Engineer: The target is a DUF4258 domain-containing protein from Actinomycetota: MESEPIILDSAHRHGVTDAAMLHALRYPVRHFVQDDAMTMFIGPDETGILVEVGVIEWHGVIAIAHAMRPARSKYLR

The starting nanobody, numbered sequentially along its chain, is: QVQLVESGGGLVQAGGSLRLSCAASGINFPLSSMAWYRQDPGKQRALVARISLSGSTDYDDSVKGRFTISRDNAKNTVHLQMNSLKPEDTAVYYCNARDLLTGESYWGQGTQVTVSS

A model of the two together, with the target as the first chain:
């Protein structure tokens, strides 16, 4: 079992499941750096719906801090 | 098939500069932490510089102010700009990628840097 990132309470605010977040990170289709060292990833969940997942990194450890399903349309262009 | 291919090493006089490049394929590059390590004969590989997903950098004290790590996510490349080189910088330099989702670590073949007096 590979290690999983830490998933912060803020990532659950919009009801996205842990499995959806991890699937999107495994198969990202887009990414960009957001403010304050957060990197946004756009990728599909298990059913093919695009999700946005925001991650932060500190000293080789990542935490999922944000997730939204479906991904906001401004990130799909 | 994961590949990390280093280039840019060679022989240079003290005070000179080199730019190392590492081209990565077969990895989740945007979710990978990238680093350069060096290896001296008979020793373990030692961290020289690391760059995070967002571009934050960390350097060994011996190279701060002289070396700069950078990454290009569009080209899946990482670079090490080595300025003010000293004979003690002579080593084999390795590109390292660590996929932060899986924890898997990958290494290049190494490139020799030789700094003459």
């Amino acid at each position: 079992m590979e290690s999983e990132p830490i998933i912060l309470d803020s990532a659950h605010r919009h009801g996205v499941t842990d499995a959806a977040m991890l699937h999107a990170l495994r198969y990202p289709v887009r990414h960009f750096v957001q403010d304050d060292a957060m990197t946004m990833f756009i990728g599909p969940d298990e059913t093919g719906i695009l999700v946005e997942v925001g991650v932060i990194e500190w000293h080789g450890v990542i935490a999922i801090a944000h997730a939204m399903r479906p991904a906001r349309s401004k990130y799909l262009r | 098939q994961v590949q990390l291919v280093e280039s840019g090493g060679g022989l240079v006089q003290a005070g000179g500069s080199l730019r190392l490049s590492c081209a990565a394929s077969g990895i989740n590059f945007p979710l990978s932490s990238m680093a350069w390590y060096r290896q001296d004969p008979g020793k373990q590989r030692a961290l020289v510089a690391r760059i995070s997903l967002s571009g934050s950098t960390d350097y060994d004290d011996s190279v701060k102010g002289r070396f700069t790590i950078s990454r290009d996510n569009a080209k899946n490349t990482v670079h090490l700009q080595m300025n003010s080189l000293k004979p003690e910088d002579t080593a084999v330099y390795y590109c390292n990628a660590r996929d932060l989702l899986t924890g898997e670590s990958y290494w290049g073949q190494g490139t020799q840097v030789t700094v003459s007096s």

Analyst: All structures and binding outcomes here are predicted, not measured.

Engineer: What do the nanobody mutations L31->I in CDR1 and L100->V in CDR3 do?

Analyst: The modelled interface deteriorates sharply, and no reliable pose emerges. In the starting design, L31 rests against the target's L25 and F41, and L100 against its E57 and I62. Both replacements stay hydrophobic but branch nearer the backbone, so shape may matter at either site.

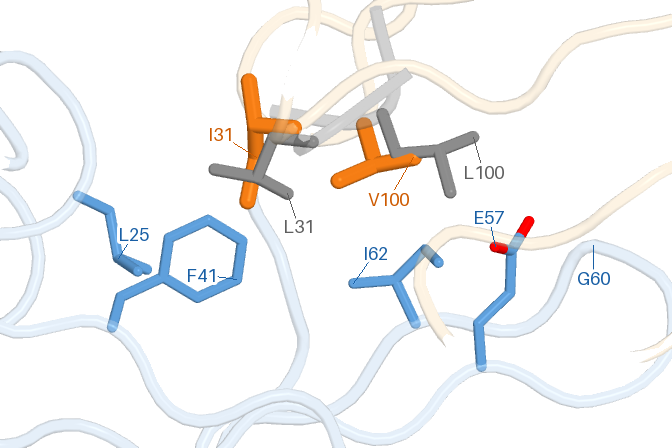
L31->I and L100->V near target L25, F41, E57 and I62, with old side chains gray, new ones orange and target residues blue. In every panel, a dashed line is a polar contact in that particular model; a bond that most other predictions lack is treated as absent in the text.

Engineer: How about N28->I in CDR1 with S52->K in CDR2?

Analyst: This candidate is predicted to bind more tightly and becomes the reference. Position 28 trades a hydrogen bond to the target's L25 backbone for packing against its R26 and P28. Where serine only grazed target E57, lysine lies against it, and the nanobody's S33 gains a hydrogen bond to that glutamate. Nonpolar contact and a positive charge near an acid could both help.

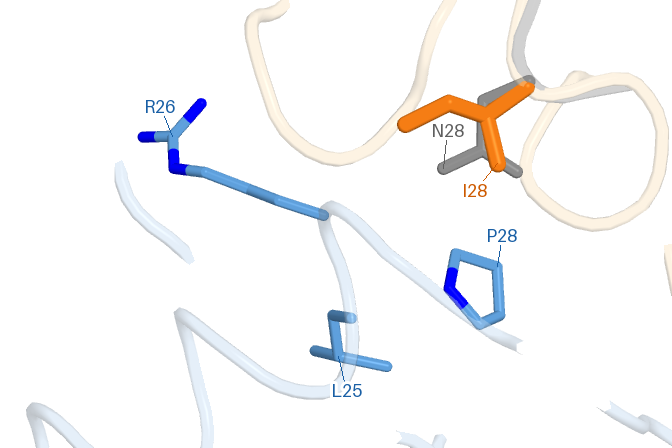
N28->I beside target L25, R26 and P28.

Engineer: And L31->G with G103->H in CDR3?

Analyst: It is far inferior by the score, with no dependable placement. Glycine removes the side chain that met target L25 and F41, while histidine adds bulk where the loop just brushed target S3. Either could be responsible.

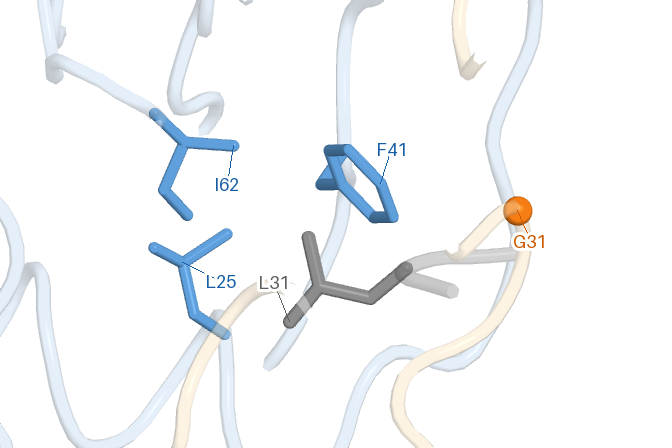
L31->G with target L25, F41 and I62.

Engineer: What about L53->V in CDR2 and L101->D in CDR3?

Analyst: The pair is predicted to be strongly deleterious, leaving the pose uncertain. The reference's L53 hydrogen-bonds to target E57 through its backbone, which valine could in principle also do. L101 nestles against target P5, L25 and R26, and putting a charge on that partly greasy surface may be the bigger problem.

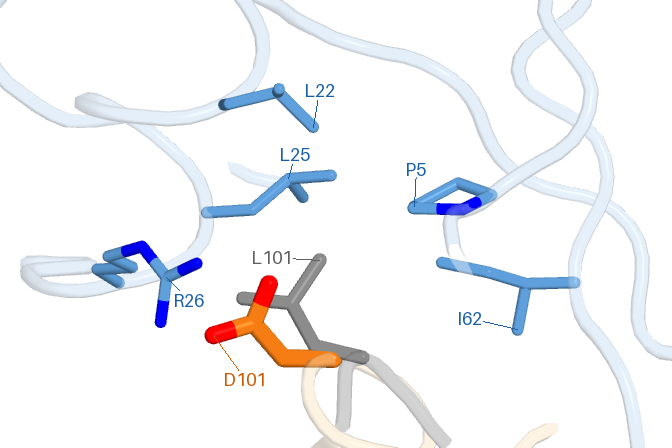
L101->D laid onto the earlier design's pose, near target P5, L25 and R26.

Engineer: Suppose CDR2 takes K52->R and L53->I.

Analyst: The modelled interface improves, making this the new reference. Arginine leans on target E57 as lysine did. Isoleucine keeps the backbone hydrogen bond to E57 and adds packing against that residue and target T39. The closer fit may explain the gain, though neither mutation appears alone.

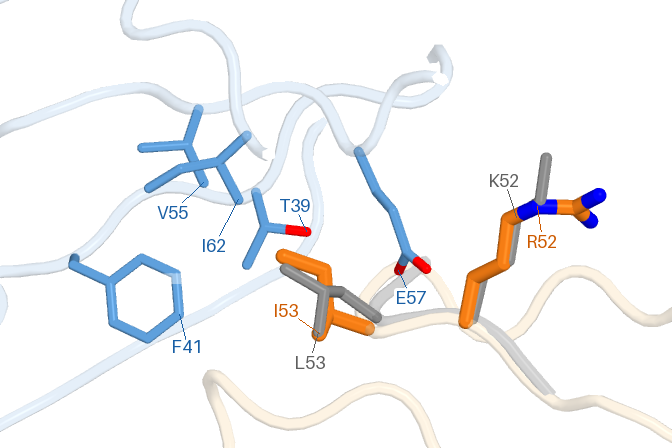
K52->R and L53->I with target T39, F41 and E57.

Engineer: What follows from S33->G in CDR1 and S54->G in CDR2?

Analyst: Binding is predicted to be weaker, so the reference stands. Position 33 loses its hydrogen bond to target E57. Position 54 gives up its packing against target A37 and only skims V33 and T39. Glycine also loosens a backbone, which may add to the cost.

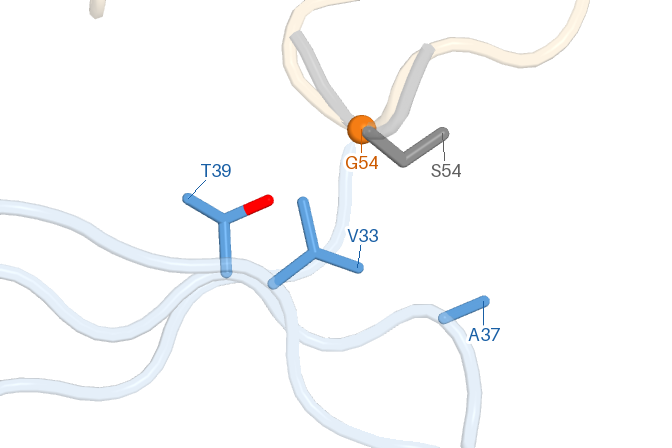
S54->G near target V33, A37 and T39.

Engineer: How does CDR3 take L100->D with T102->S?

Analyst: This candidate is much inferior by the score and has no trustworthy pose. L100 was covering target E57, G60, V61 and I62, so aspartate would bring a negative charge beside an acid and hydrophobic side chains. That seems the likelier cause, since T102 bonds to target S3 through backbone atoms that serine shares.

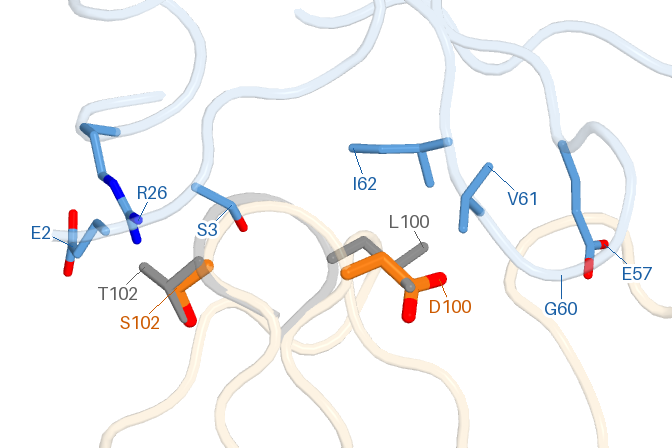
L100->D and T102->S with target S3, E57, V61 and I62.

Engineer: And S33->H together with G103->Y?

Analyst: The modelled interface deteriorates severely, and the nanobody cannot be placed reliably. Small residues give way to rings, one at the hydrogen bond to target E57 and one at the edge of target S3. Crowding at either spot is plausible.

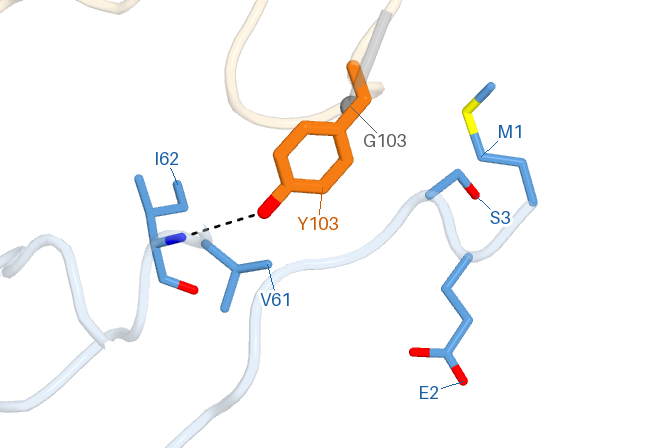
G103->Y near target E2, S3, V61 and I62.

Engineer: What happens with I53->M and, in CDR3, E104->R?

Analyst: Together they are predicted to be beneficial, and the reference now carries both. Flexible methionine keeps the contacts with target T39 and E57 and extends to F41, V55, I56 and I62. At 104, a glutamate close to the target's like-charged E2 becomes an arginine that forms a salt bridge with it.

Elsewhere, the nanobody's L100 and T102 make backbone-to-backbone hydrogen bonds with target I62 and S3 respectively, and T102 packs against E2. Its R98 loses a hydrogen bond to the target's G60 backbone. Fuller packing and better charge matching probably both contribute.

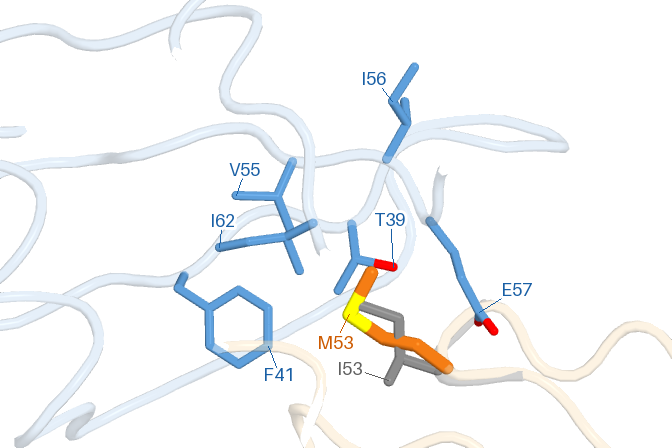
I53->M among target T39, F41, V55, I56, E57 and I62.

Engineer: How do S54->T and G103->S fare?

Analyst: The candidate is predicted to bind more weakly. Both positions have only glancing contacts before and after, 54 around target V33, D36 and T39, and 103 around G60 and V61. The nanobody's M53 loses target I56, while its L101 picks up P5. These small shifts don't clearly explain the decline.

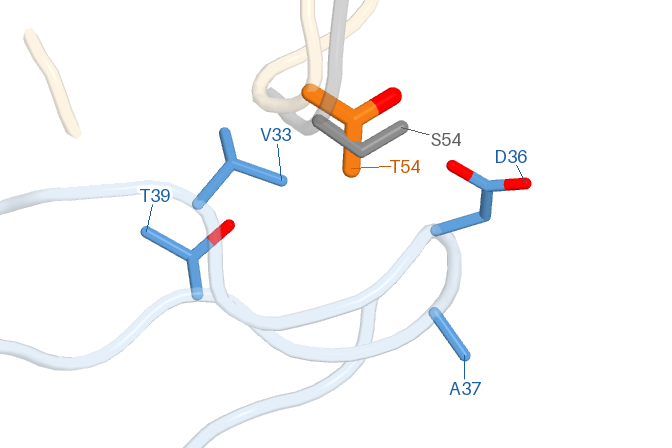
S54->T beside target V33, D36, A37 and T39.

Engineer: What about R52->T with R104->E?

Analyst: It is inferior to the reference by the score. Threonine still touches target E57, but without a positive charge. Glutamate at 104 loses the salt bridge to target E2 and finds no lasting partner. The nanobody's M53 also slips off I56 and I62, and its T102 off E2. Gains elsewhere, including R98's restored bond to target G60, apparently cannot make up for this.

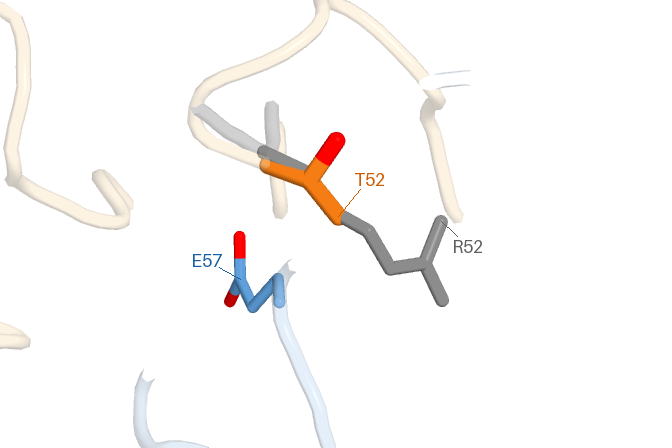
R52->T next to target E57.

Engineer: And if R104->E is paired with I28->T?

Analyst: Predicted binding is much weaker. The salt bridge to target E2 goes again, and the nanobody's T102 loses both its packing there and its backbone bond to S3. Threonine at 28 still meets target P28 but swaps packing against R26 for a hydrogen bond to its backbone. Since R104->E is common to this candidate and the previous one, the steeper fall suggests that I28 matters more than R52.

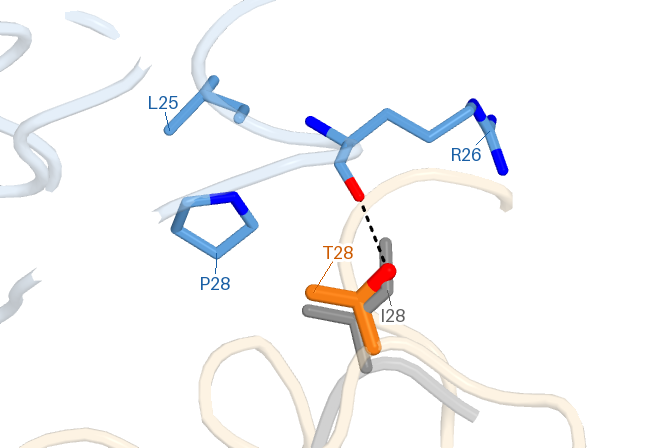
I28->T with target L25, R26 and P28.

Engineer: What do R52->S and M53->F give?

Analyst: The modelled interface deteriorates greatly. Serine makes a hydrogen bond to target E57, but those from the nanobody's S33 and the backbone at 53 disappear. Phenylalanine keeps contact with target V55, E57 and I62 while losing T39, F41 and I56. The framework residue N73 also lets go of target H31. A rigid ring may fit poorly where methionine could bend.

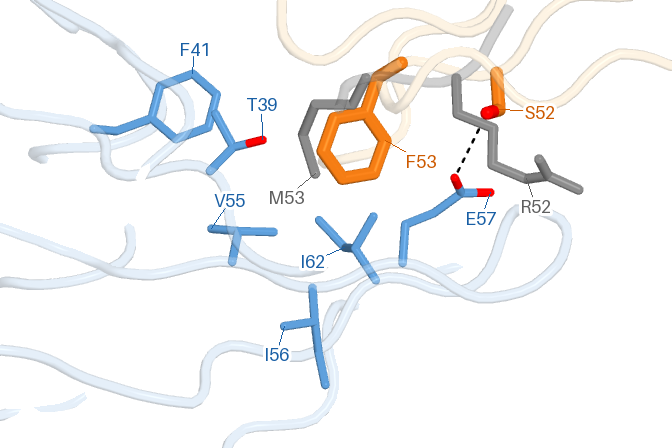
R52->S and M53->F with target T39, F41, V55, E57 and I62.

Engineer: How about S33->K with L101->I?

Analyst: The combination is predicted to be highly deleterious. Lysine forms a salt bridge with target E57, yet the nanobody's R52 and M53 both lose their hold on that residue, so the new bridge may displace more useful contacts. Isoleucine at 101 loses leucine's packing against target L25 and R26, merely brushing P5, V61 and I62.

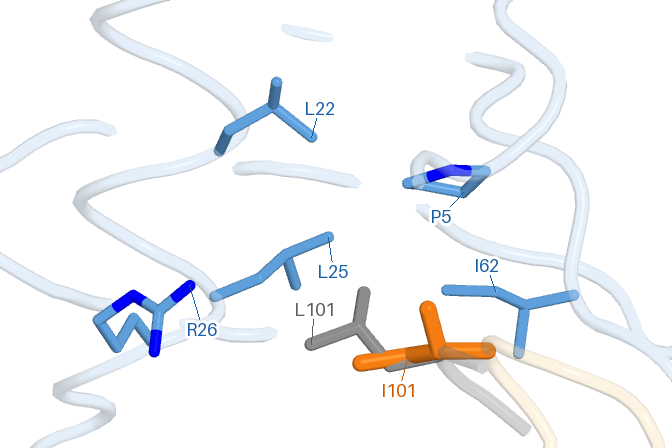
L101->I near target P5, L25, R26 and I62.

Engineer: And L31->A with R98->N in CDR3?

Analyst: By the score, it is far inferior. Alanine still touches target F41 but no longer reaches L25 or I62. Asparagine loses arginine's contact with target G60 and settles on nothing else. The nanobody's L101 gains contact with I62, but the shorter side chains probably leave gaps.

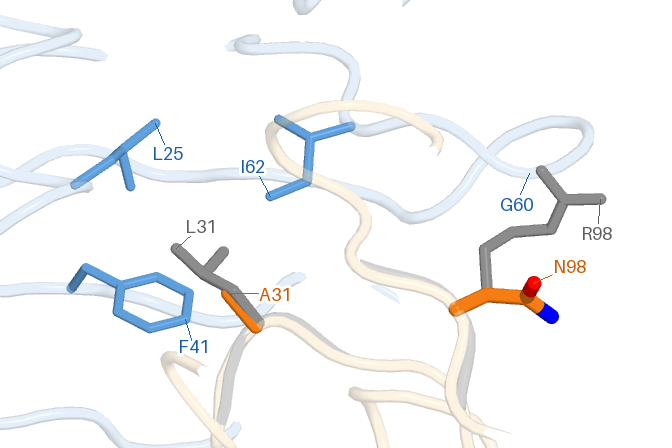
L31->A and R98->N with target L25, F41, G60 and I62.

Engineer: What comes of L100->G with T102->Y?

Analyst: The modelled interface deteriorates drastically, with no credible pose. Glycine strips away the side chain lying across target E57, G60, V61 and I62. Tyrosine brings a large ring to where threonine sat against target E2. Either might unsettle the loop's backbone bonds to I62 and S3.

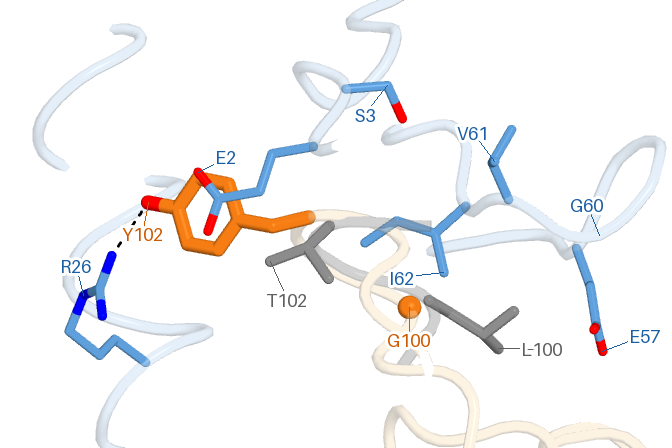
L100->G and T102->Y with target E2, S3, E57 and I62.

Engineer: Which design comes out best overall?

Analyst: The reference carrying N28->I, S52->R, L53->M and E104->R. It is far superior to the start by the score, and its interface is predicted with confidence.

Its sequence is: QVQLVESGGGLVQAGGSLRLSCAASGIIFPLSSMAWYRQDPGKQRALVARIRMSGSTDYDDSVKGRFTISRDNAKNTVHLQMNSLKPEDTAVYYCNARDLLTGRSYWGQGTQVTVSS

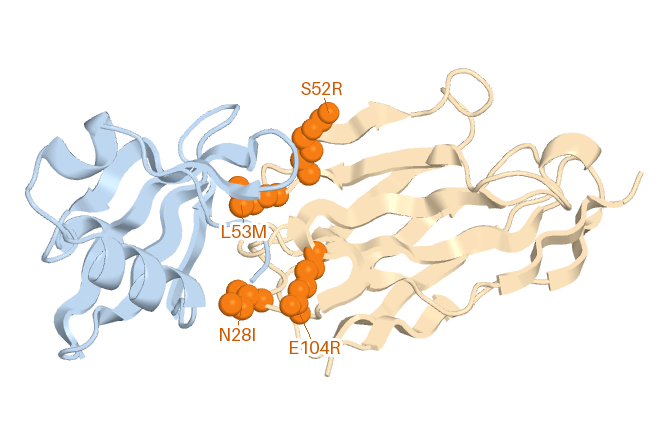
The whole final complex, with the target pale blue, the nanobody pale orange and side chains that differ from the start as orange spheres.

Engineer: So what does this target want from a binder?

Analyst: The predictions favor well-fitted nonpolar side chains over the target's L25, F41 and I62 and their surroundings. On the nanobody, that means leucines at 31, 100 and 101, flexible methionine at 53, isoleucine at 28 against target R26 and P28, and the retained P30 against target H31 and F41.

They also favor arginines facing the target's acids, at 52 for E57 and at 104 for E2. A small hydrogen-bonding serine at 33 and the backbone at 53 secure E57, while the CDR3 backbone at 100 and 102 pairs with target I62 and S3.

The predictions argue against shortening or reshaping those leucines, placing acids at 100, 101 or 104, and enlarging 33 or 103. An aromatic ring at 53 or 102 also looks unfavorable. Because every candidate combines mutations, these preferences for individual positions remain inferences.